# A nanobody against urease-associated protein: residue changes and their predicted effects

## The target and its site

The target is urease-associated protein; the chain used here may be only one domain of it.

Target sequence: MLALRPNCEYCDRDLPPDSPDARICSYECTFCADCVETVLFDVCPNCGGGFVPRPIRPSTERRPGVSLARQPASDERVRLKYGRSEVAAFVRAVRDIPPQAGSASRRAPAISPTGRDESSRAARAAAE

The binder is a nanobody, a single antibody domain that reaches its target mainly through three loops, CDR1, CDR2 and CDR3. Numbering runs sequentially along each chain.

Starting binder sequence: EVQLVESGGGLVQAGGSLRLSCVASGIDIEKYEMAWYRQPPGNERDWVATIIRDYPNYADSVKGRFTVSRDNAKNTLYLQMNSLEPEDTATYYCWDSRYNIWGQGTLVTVSS

A model of the two together, with the target as the first chain:
Amino acid sequence: MLALRPNCEYCDRDLPPDSPDARICSYECTFCADCVETVLFDVCPNCGGGFVPRPIRPSTERRPGVSLARQPASDERVRLKYGRSEVAAFVRAVRDIPPQAGSASRRAPAISPTGRDESSRAARAAAE
Amino acid sequence: EVQLVESGGGLVQAGGSLRLSCVASGIDIEKYEMAWYRQPPGNERDWVATIIRDYPNYADSVKGRFTVSRDNAKNTLYLQMNSLEPEDTATYYCWDSRYNIWGQGTLVTVSS
Repeated sequence: MLALRPNCEYCDRDLPPDSPDARICSYECTFCADCVETVLFDVCPNCGGGFVPRPIRPSTERRPGVSLARQPASDERVRLKYGRSEVAAFVRAVRDIPPQAGSASRRAPAISPTGRDESSRAARAAAE
Repeated sequence: EVQLVESGGGLVQAGGSLRLSCVASGIDIEKYEMAWYRQPPGNERDWVATIIRDYPNYADSVKGRFTVSRDNAKNTLYLQMNSLEPEDTATYYCWDSRYNIWGQGTLVTVSS
């Protein structure tokens, strides 16, 4: 079942379950429309694939047993584990490759997921 | 060529204010992610503030004292720094997400 995450993984702004601004990738990572359009350029930093609008779970029970009240949104805030510079490099490397393309040119740059714990500022200094 | 040029640094007494500018050339900054970082003497570069479209974010140490903004007509990013403390002494850098590029920095020194 799709977890309706409470926030954008990149900028941490709130994305309530009825927000028209939430976007999800094929692995259900959640980002806001502003980040998807102006930072990520439709490239998920976790998988390199594209995004779609997150569907809205109805608040009313239009069928028995299914509604936002019966299956509530998640309260688990998830933050991206890559630093801003790592994301920028990854996005720049892959942003012109369509998600469905199987060419050799679709490869992630050598960006390792860092073993670093998330900093107290919720952001890591960008590397040069 | 894309360039970022910071200015507005200088010496200021504690409790004072400064406004930093970052003029971008070769790119339009209107809605894209830009950020301010700072490097205290002998330390690593730390994140200060980010703006994405009209949504700002701040490091906890500067919340309520610093304001990031931009003037799209001048293609310029600003950092208004109020209630400056000696711990704010650093070289301040402007960063653009799209090109992953930095300016040369502007030095801010806060004396007690």

In the starting model, the binder sits over two target helices and a nearby loop. The first helix supplies D34, E37, T38 and V39, with F41 just beyond it. The second supplies R84, S85, A88 and R92. The loop contributes Y10, C11 and R13. This surface mixes charge with greasy patches, and the binder answers both. Its E33 forms a salt bridge with the target's R84 and a hydrogen bond with Y10, while its R53 pairs with D34 and E37. The binder's I52 rests on Y10, D34 and V39, and its N57 hydrogen-bonds to the backbone of C11.

Each effect on binding is a computed judgment, taken from how a structure prediction model rates the interface; the structures are computed too, and nothing here is measured. Each step starts from the best design so far, and a mutation is carried forward only if the prediction improves.

## CDR1 and CDR3 over the two helices

The first step is Y to Q at position 32, in CDR1. The tyrosine lies against the target's T38 and F41. The flag on this mutation is a large predicted affinity loss, and Y32 stays. The model gives no trustworthy placement for the glutamine. A likely reason is that glutamine lacks the aromatic ring that suits F41.

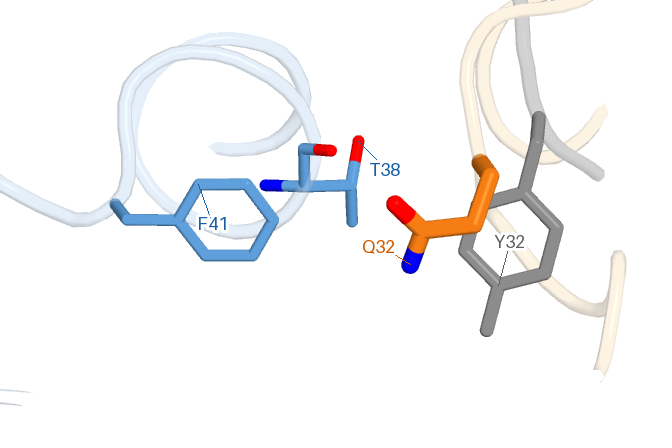
Close-up of Y to Q at position 32, with the old side chain in gray, the new one in orange and the target's T38 and F41 in blue. Throughout, dashed lines are the polar contacts of just the one model drawn; the text goes by what most predictions agree on, which may be fewer bonds.

The next step is R to P at position 98, in CDR3. The arginine's side chain lies along the target's F41, and its backbone hydrogen-bonds to R92. The predicted binding outcome, with the best design so far as the point of comparison, is a large loss, so R98 is kept. Proline retains the backbone bond but not the F41 contact. The pose also shifts, and the binder's K31 and Y32 lose T38. Proline's short, rigid side chain probably cannot replace the arginine's reach.

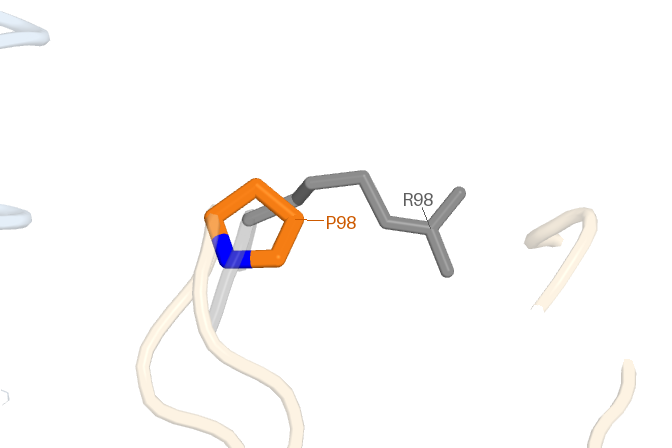
Close-up of R to P at position 98, the old binder laid onto the new pose, with no target residue close enough to be drawn.

Three mutations then come together: T to V at position 50 and A to G at position 59, both in CDR2, and R to Q at position 98. T50 only grazes the target's R84, A59 has no steady contact, and R98 holds F41 and R92 as before. For the triple mutant vs. the best design so far, predicted binding gives a large advantage to the best design so far, which is unchanged. V50 now rests on R84, but Q98 loses F41 and only grazes R92. The shorter glutamine may contribute to the loss, though the three effects cannot be separated.

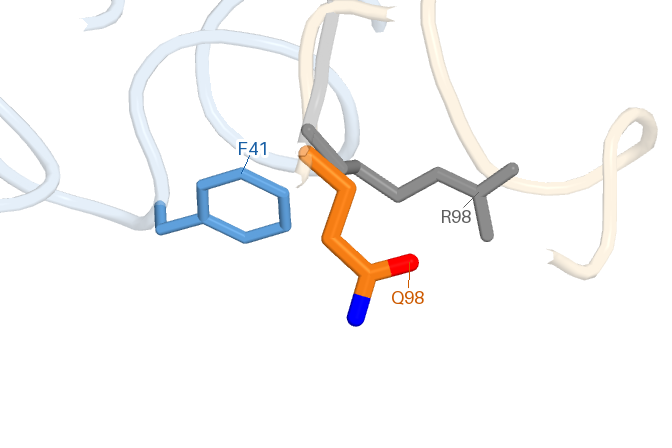
Close-up of R to Q at position 98, with the target's F41 drawn.

Another triple follows: T to D at position 50, Y to Q at position 55 in CDR2, and Y to P at position 99 in CDR3. T50 sits near R84, Y55 lies on the target's R13, and Y99 lightly meets R92. Logged against the best design so far, the variant is predicted to be far worse, and it is dropped. None of the three new residues has a reliable modelled position, so the contacts cannot say which one does the damage.

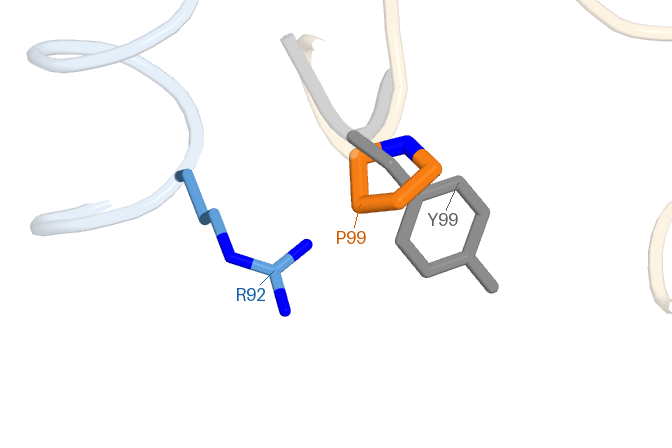
Close-up of Y to P at position 99, the variant laid onto the earlier design's pose, with the target's R92 drawn.

The next step is N to W at position 100, in CDR3. The asparagine hydrogen-bonds to the target's S85 and also rests on S85 and A88. The affinity annotation is a steep predicted decline from the best design so far, and N100 remains. Tryptophan covers R84, S85 and A88, yet the S85 hydrogen bond is gone and the pose shifts. The likely problem is bulk where a smaller polar side chain fits.

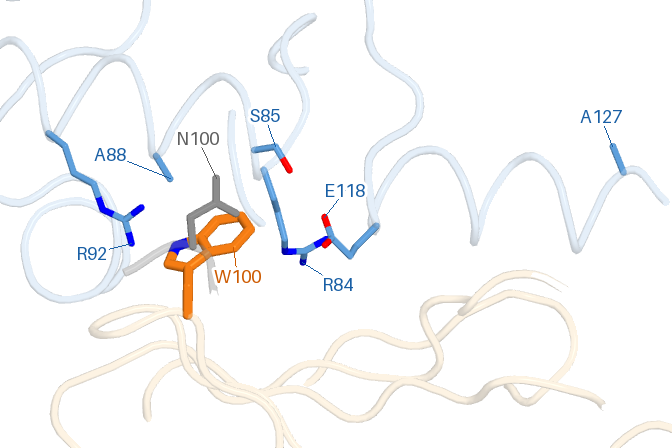
Close-up of N to W at position 100, with the target's R84, S85, A88, R92, E118 and A127 drawn.

## The centre of the interface

At position 97 in CDR3, the mutation is S to A. The serine has only light contact with the target's V39 and A88. The flag here is a predicted affinity loss, and S97 is retained. Alanine makes no steady contact, and the shifted pose costs other binder residues theirs: E33 loses V39, W47 loses R84, and N100 loses its hydrogen bond to S85. Removing the serine's hydroxyl may matter, but the wider shift is hard to trace to it.

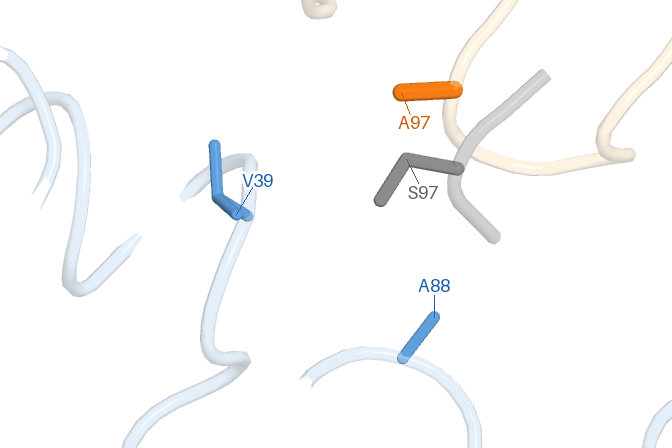
Close-up of S to A at position 97, with the target's V39 and A88 drawn.

The next step is E to T at position 33, in CDR1. The glutamate bonds to Y10, lies against Y10 and V39, and forms the salt bridge with R84. The predicted binding outcome, measured against the best design so far, is a large loss, and E33 stays in place. Threonine has no dependable placement in the model. It carries no negative charge to pair with R84, which is the likeliest reason.

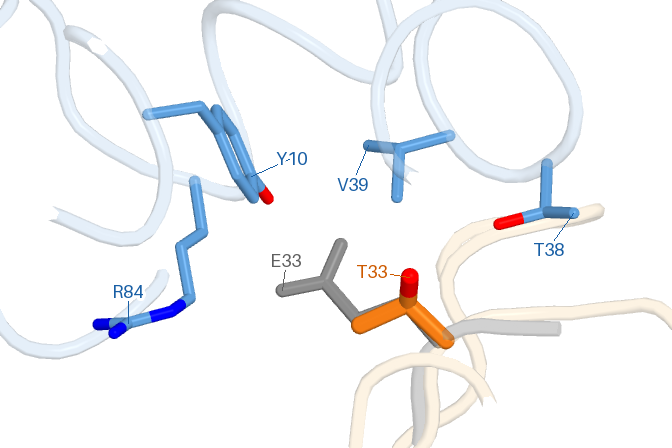
Close-up of E to T at position 33, the variant laid onto the earlier design's pose, with the target's Y10, T38, V39 and R84 drawn.

Position 98 returns with R to I. The arginine still touches F41 and bonds through its backbone to R92. For this mutation vs. the best design so far, predicted binding gives the advantage to the best design so far, and R98 remains. Isoleucine keeps both contacts and adds the target's V91, R92 and I97, while K31 and Y32 in the binder lose T38. The added greasy contacts do not explain the result; losses elsewhere may outweigh them.

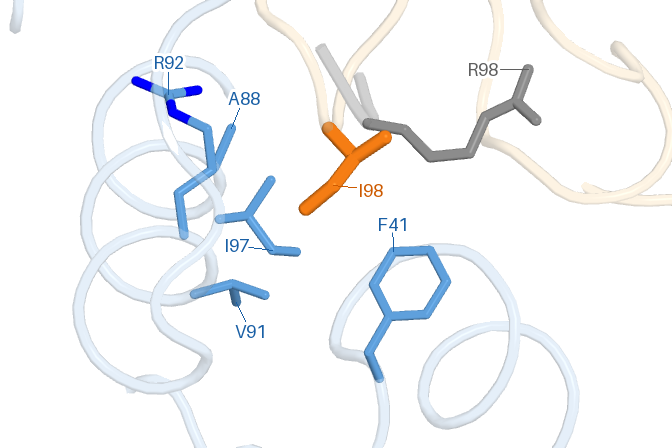
Close-up of R to I at position 98, the old binder laid onto the new pose, with the target's F41, A88, V91, R92 and I97 drawn.

Three mutations are then combined: Y to H at position 55, W to F at position 95 in CDR3, and S to T at position 97. Y55 rests on R13, W95 on R84, and S97 lightly on V39 and A88. Logged with the best design so far as reference, the triple is predicted far worse and goes no further. H55 still meets R13 and T97 reaches R84, but F95 loses steady contact. The smaller ring at 95 may fall short of R84, although the mutations are not tested apart.

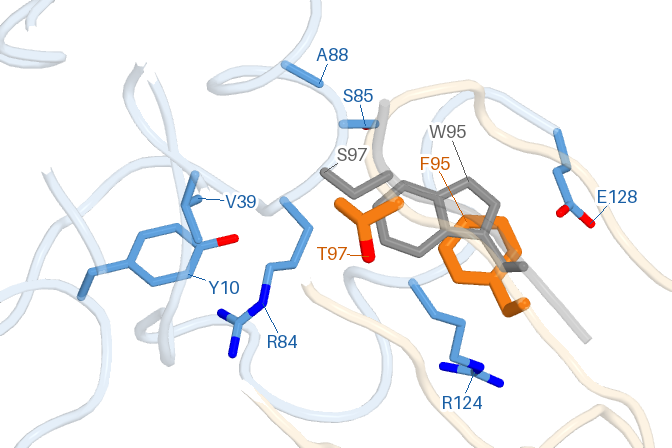
Close-up of S to T at position 97 and W to F at position 95, with the target's Y10, V39, R84, S85, A88, R124 and E128 drawn.

The next step is Y to F at position 99. The tyrosine only grazes the target's R92. The affinity annotation is no predicted departure from the best design so far, and Y99 is kept. Phenylalanine grazes R92 in the same way, while the binder's W95 gains A88 in a shifted pose. The tyrosine's hydroxyl therefore seems to contribute little here.

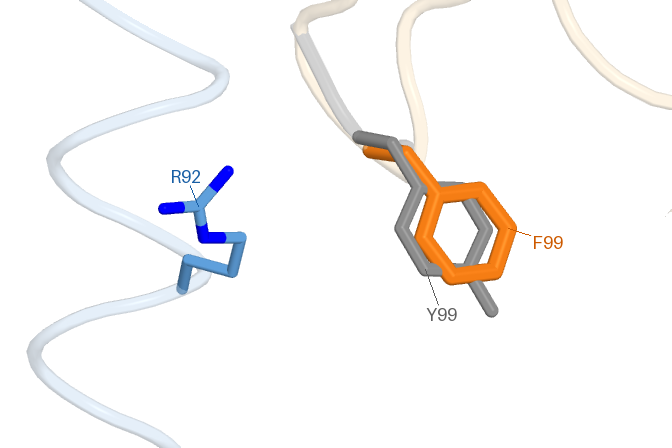
Close-up of Y to F at position 99, with the target's R92 drawn.

## Positions 32 and 98 beside F41

This step joins Y to F at position 32, R to W at position 98 and Y to T at position 99. Y32 lies on T38 and F41, R98 on F41 with its backbone bond to R92, and Y99 barely meets R92. The flag on the combination is a predicted affinity gain, and all three mutations are carried forward. W98 now spreads over the target's F41, R95, I111 and P113, with a backbone hydrogen bond to R95. F32 covers F41 and P113, and the binder's I27 also reaches P113. Larger aromatic and greasy coverage is a plausible reason, but credit cannot be divided among the three.

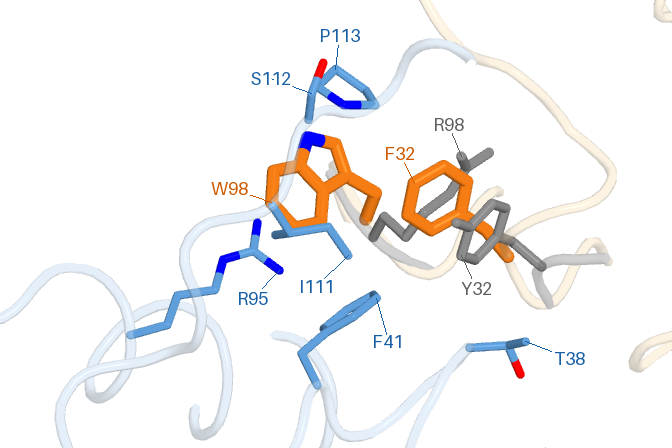
Close-up of R to W at position 98 and Y to F at position 32, the old binder laid onto the new pose, with the target's T38, F41, R95, I111, S112 and P113 drawn.

From this new design, the next step combines F to L at position 32, E to V at position 33 and N to L at position 100. F32 meets F41 and P113; E33 holds Y10, V39, T38 and R84; N100 bonds to S85 and rests on S85 and A88. The predicted binding outcome relative to the best design so far is a large loss, and the triple is discarded. None of the new side chains is placed with confidence. Replacing a charged and a polar residue with greasy ones probably hurts, though their shares are unknown.

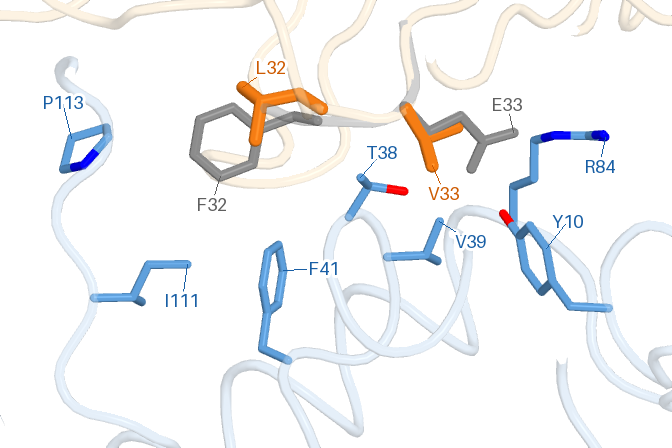
Close-up of E to V at position 33 and F to L at position 32, the variant laid onto the earlier design's pose, with the target's Y10, T38, V39, F41, R84, I111 and P113 drawn.

Next come F to Y at position 32, Y to H at position 55 and W to I at position 98, together. F32 rests on F41 and P113, Y55 on R13, and W98 on F41, R95, I111 and P113. For this triple vs. the best design so far, predicted binding gives a large advantage to the best design so far, which stands. Y32 and I98 each keep only F41, and the binder's I27 loses P113. H55 still touches R13. Isoleucine's smaller surface may explain part of the loss.

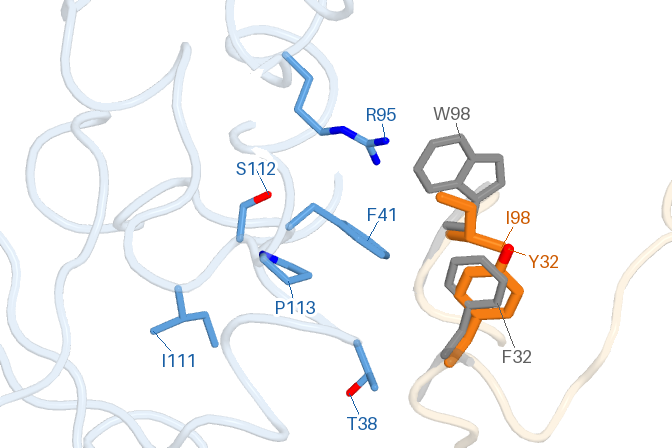
Close-up of W to I at position 98 and F to Y at position 32, with the target's T38, F41, R95, I111, S112 and P113 drawn.

The following triple is I to V at position 27 in CDR1, I to K at position 52 in CDR2, and Y to H at position 55. I27 touches P113, I52 lies on Y10 and D34, and Y55 rests on R13. Logged against the best design so far, it is predicted far worse and is not carried forward. All three replacements lack a reliable modelled position. A charged lysine may suit the greasy setting of I52 poorly, but no single mutation can be blamed.

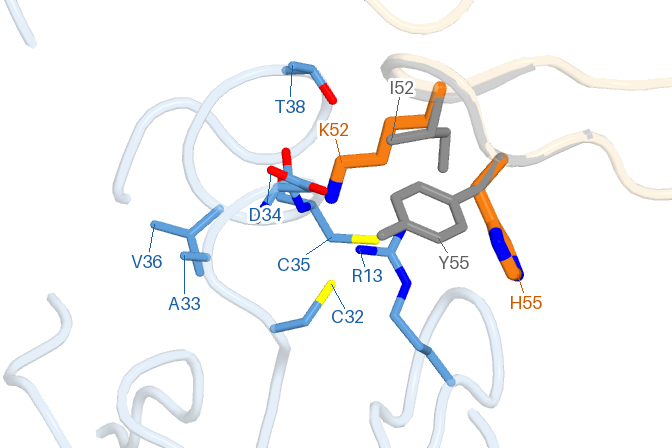
Close-up of I to K at position 52 and Y to H at position 55, the variant laid onto the earlier design's pose, with the target's R13, C32, A33, D34, C35, V36 and T38 drawn.

## CDR2 and the target's charged residues

The next step is T to S at position 50. The threonine rests against the target's R84. The affinity annotation is a predicted improvement over the best design so far, and S50 is carried forward. Serine forms a hydrogen bond with R84; elsewhere in the binder, S97 gains V39 and W102 gains S85. Both residues have a hydroxyl, so serine's smaller size is the likely difference, perhaps allowing a better fit.

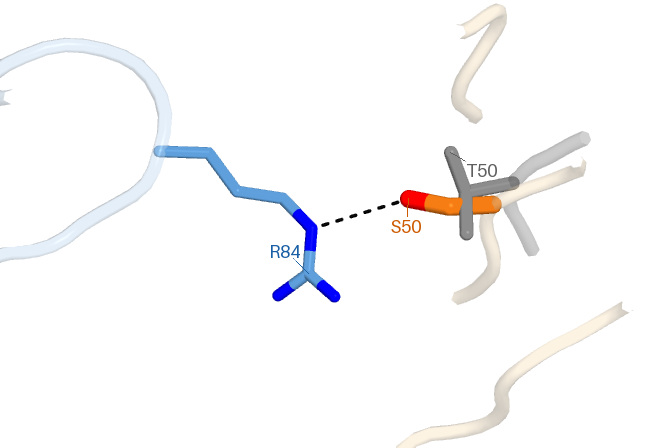
Close-up of T to S at position 50, with the target's R84 drawn.

Three mutations follow together: Y to R at position 55, N to K at position 57 in CDR2, and S to G at position 97. Y55 touches C11 and R13, N57 bonds to the backbone of C11, and S97 bonds to the backbone of T38 while resting on V39. The flag on this set is a predicted affinity loss, and the set is dropped. R55 gains a salt bridge with D34 but sits near the like-charged R13. K57 keeps its C11 bond but approaches R79, and G97 loses the T38 bond. Added positive charge near target arginines is a likely cost, among others.

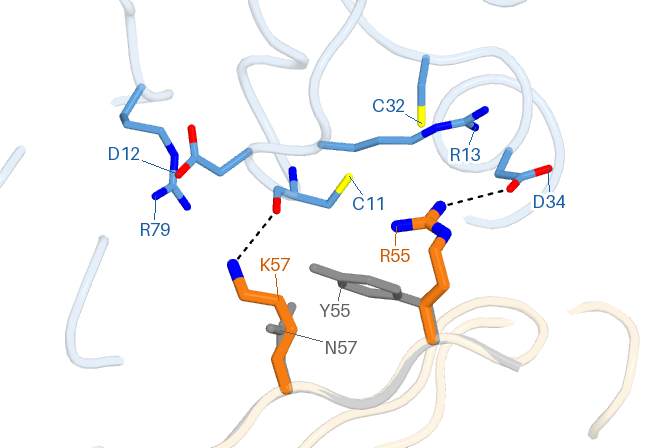
Close-up of Y to R at position 55 and N to K at position 57, the old binder laid onto the new pose, with the target's C11, D12, R13, C32, D34 and R79 drawn.

## CDR1 and CDR3 at the outer edge

Position 27 now changes from I to T. The isoleucine rests on the target's P113. The predicted binding outcome, compared with the best design so far, is a loss, and I27 is kept. Threonine finds no steady contact, and the binder's W98 loses I111. A smaller, more polar side chain probably suits this greasy spot less well.

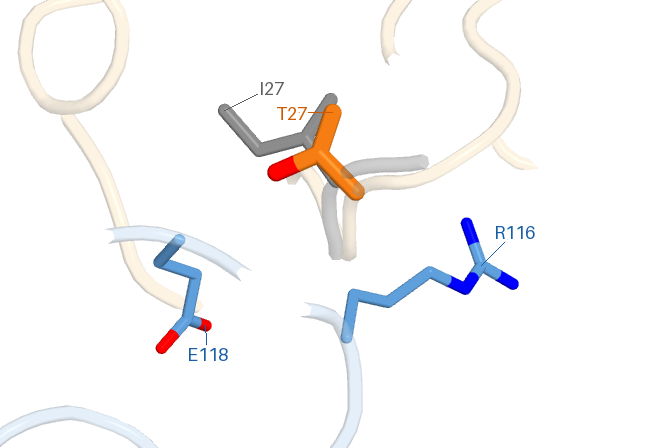
Close-up of I to T at position 27, the old binder laid onto the new pose, with the target's R116 and E118 drawn.

The next step is W to G at position 98. The tryptophan covers F41, R95, I111, S112 and P113, and its backbone bonds to R92 and R95. For this mutation vs. the best design so far, predicted binding gives the advantage to the best design so far, so W98 stays. Glycine makes no steady contact. Nearby binder residues also lose ground: F32 leaves P113, and both I52 and S97 leave V39. Losing the whole aromatic side chain is the simplest explanation.

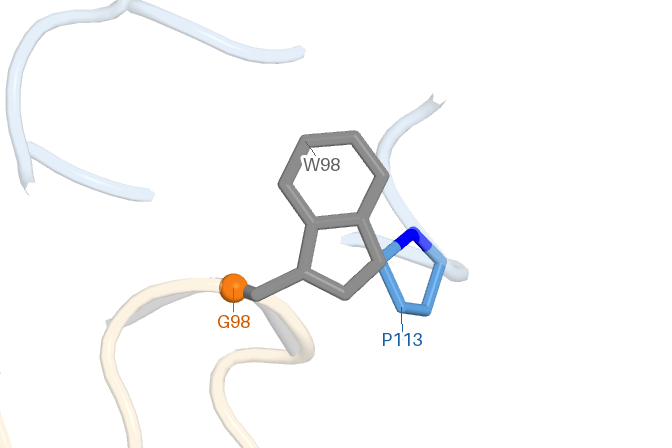
Close-up of W to G at position 98, the old binder laid onto the new pose, with the target's P113 drawn.

At position 31 in CDR1, the mutation is K to Y. The lysine rests on the target's G115. Logged against the best design so far, the variant is predicted to be equivalent, and K31 is retained. Tyrosine leaves G115 and only grazes E37 and T38. Neither contact appears to carry much weight.

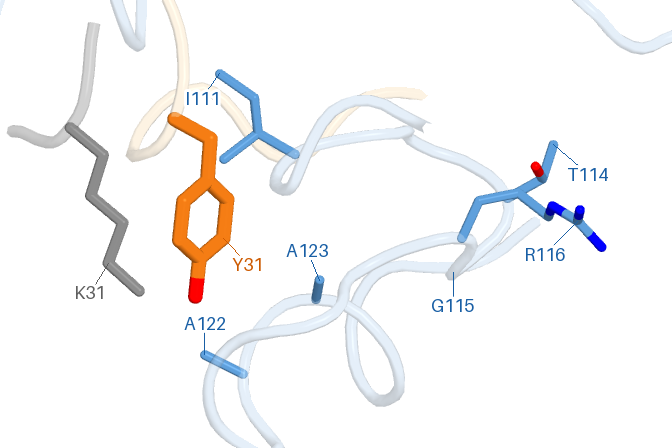
Close-up of K to Y at position 31, with the target's I111, T114, G115, R116, A122 and A123 drawn.

## The best design and what the target wants

The best design overall is the one that carries F32, S50, W98 and T99. It is predicted to bind far better than the starting design.

Final binder sequence: EVQLVESGGGLVQAGGSLRLSCVASGIDIEKFEMAWYRQPPGNERDWVASIIRDYPNYADSVKGRFTVSRDNAKNTLYLQMNSLEPEDTATYYCWDSWTNIWGQGTLVTVSS

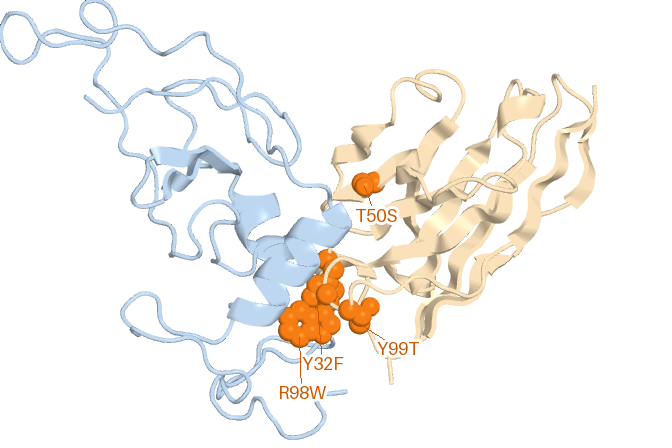
The whole final complex, with the target in pale blue, the binder in pale orange and the side chains that differ from the start shown as orange spheres.

The predictions favor a binder that matches the target's charges at the centre and covers its greasy edge. At position 33, they favor a glutamate facing the target's R84 and Y10; threonine alone is costly, and valine fails in company. At position 50, a small hydroxyl side chain suits R84, with serine ahead of threonine. At position 100, asparagine suits S85 and A88, whereas tryptophan is too much. At position 97, serine is favored over alanine; threonine and glycine appear only in losing combinations.

Around F41, I111 and P113, the predictions favor broad aromatic cover. Tryptophan at position 98 enters with two other mutations, but its removal alone is a predicted loss. Phenylalanine at position 32 belongs to the same gain, so its own share is uncertain, though a ring of some kind looks preferable to glutamine. Isoleucine at position 27 supports this edge by touching P113.

In CDR2, I52, R53, Y55 and N57 hold the target's first helix and the loop from Y10 to R13. R53 is never varied, and the others change only in combinations, so their importance rests mainly on modelled contacts. Positions 31 and 99 look more forgiving: tyrosine at the first and phenylalanine at the second leave the prediction level.

What to avoid follows from the same pattern: losing the acid opposite R84, trimming the aromatic cover at position 98, or crowding S85. Extra positive charge near R13 and R79 also looks unwise, though that warning comes from a combined change. New contacts alone are no guarantee, as isoleucine at position 98 shows: it touches more of the target than the arginine it replaces and is still predicted to bind less well.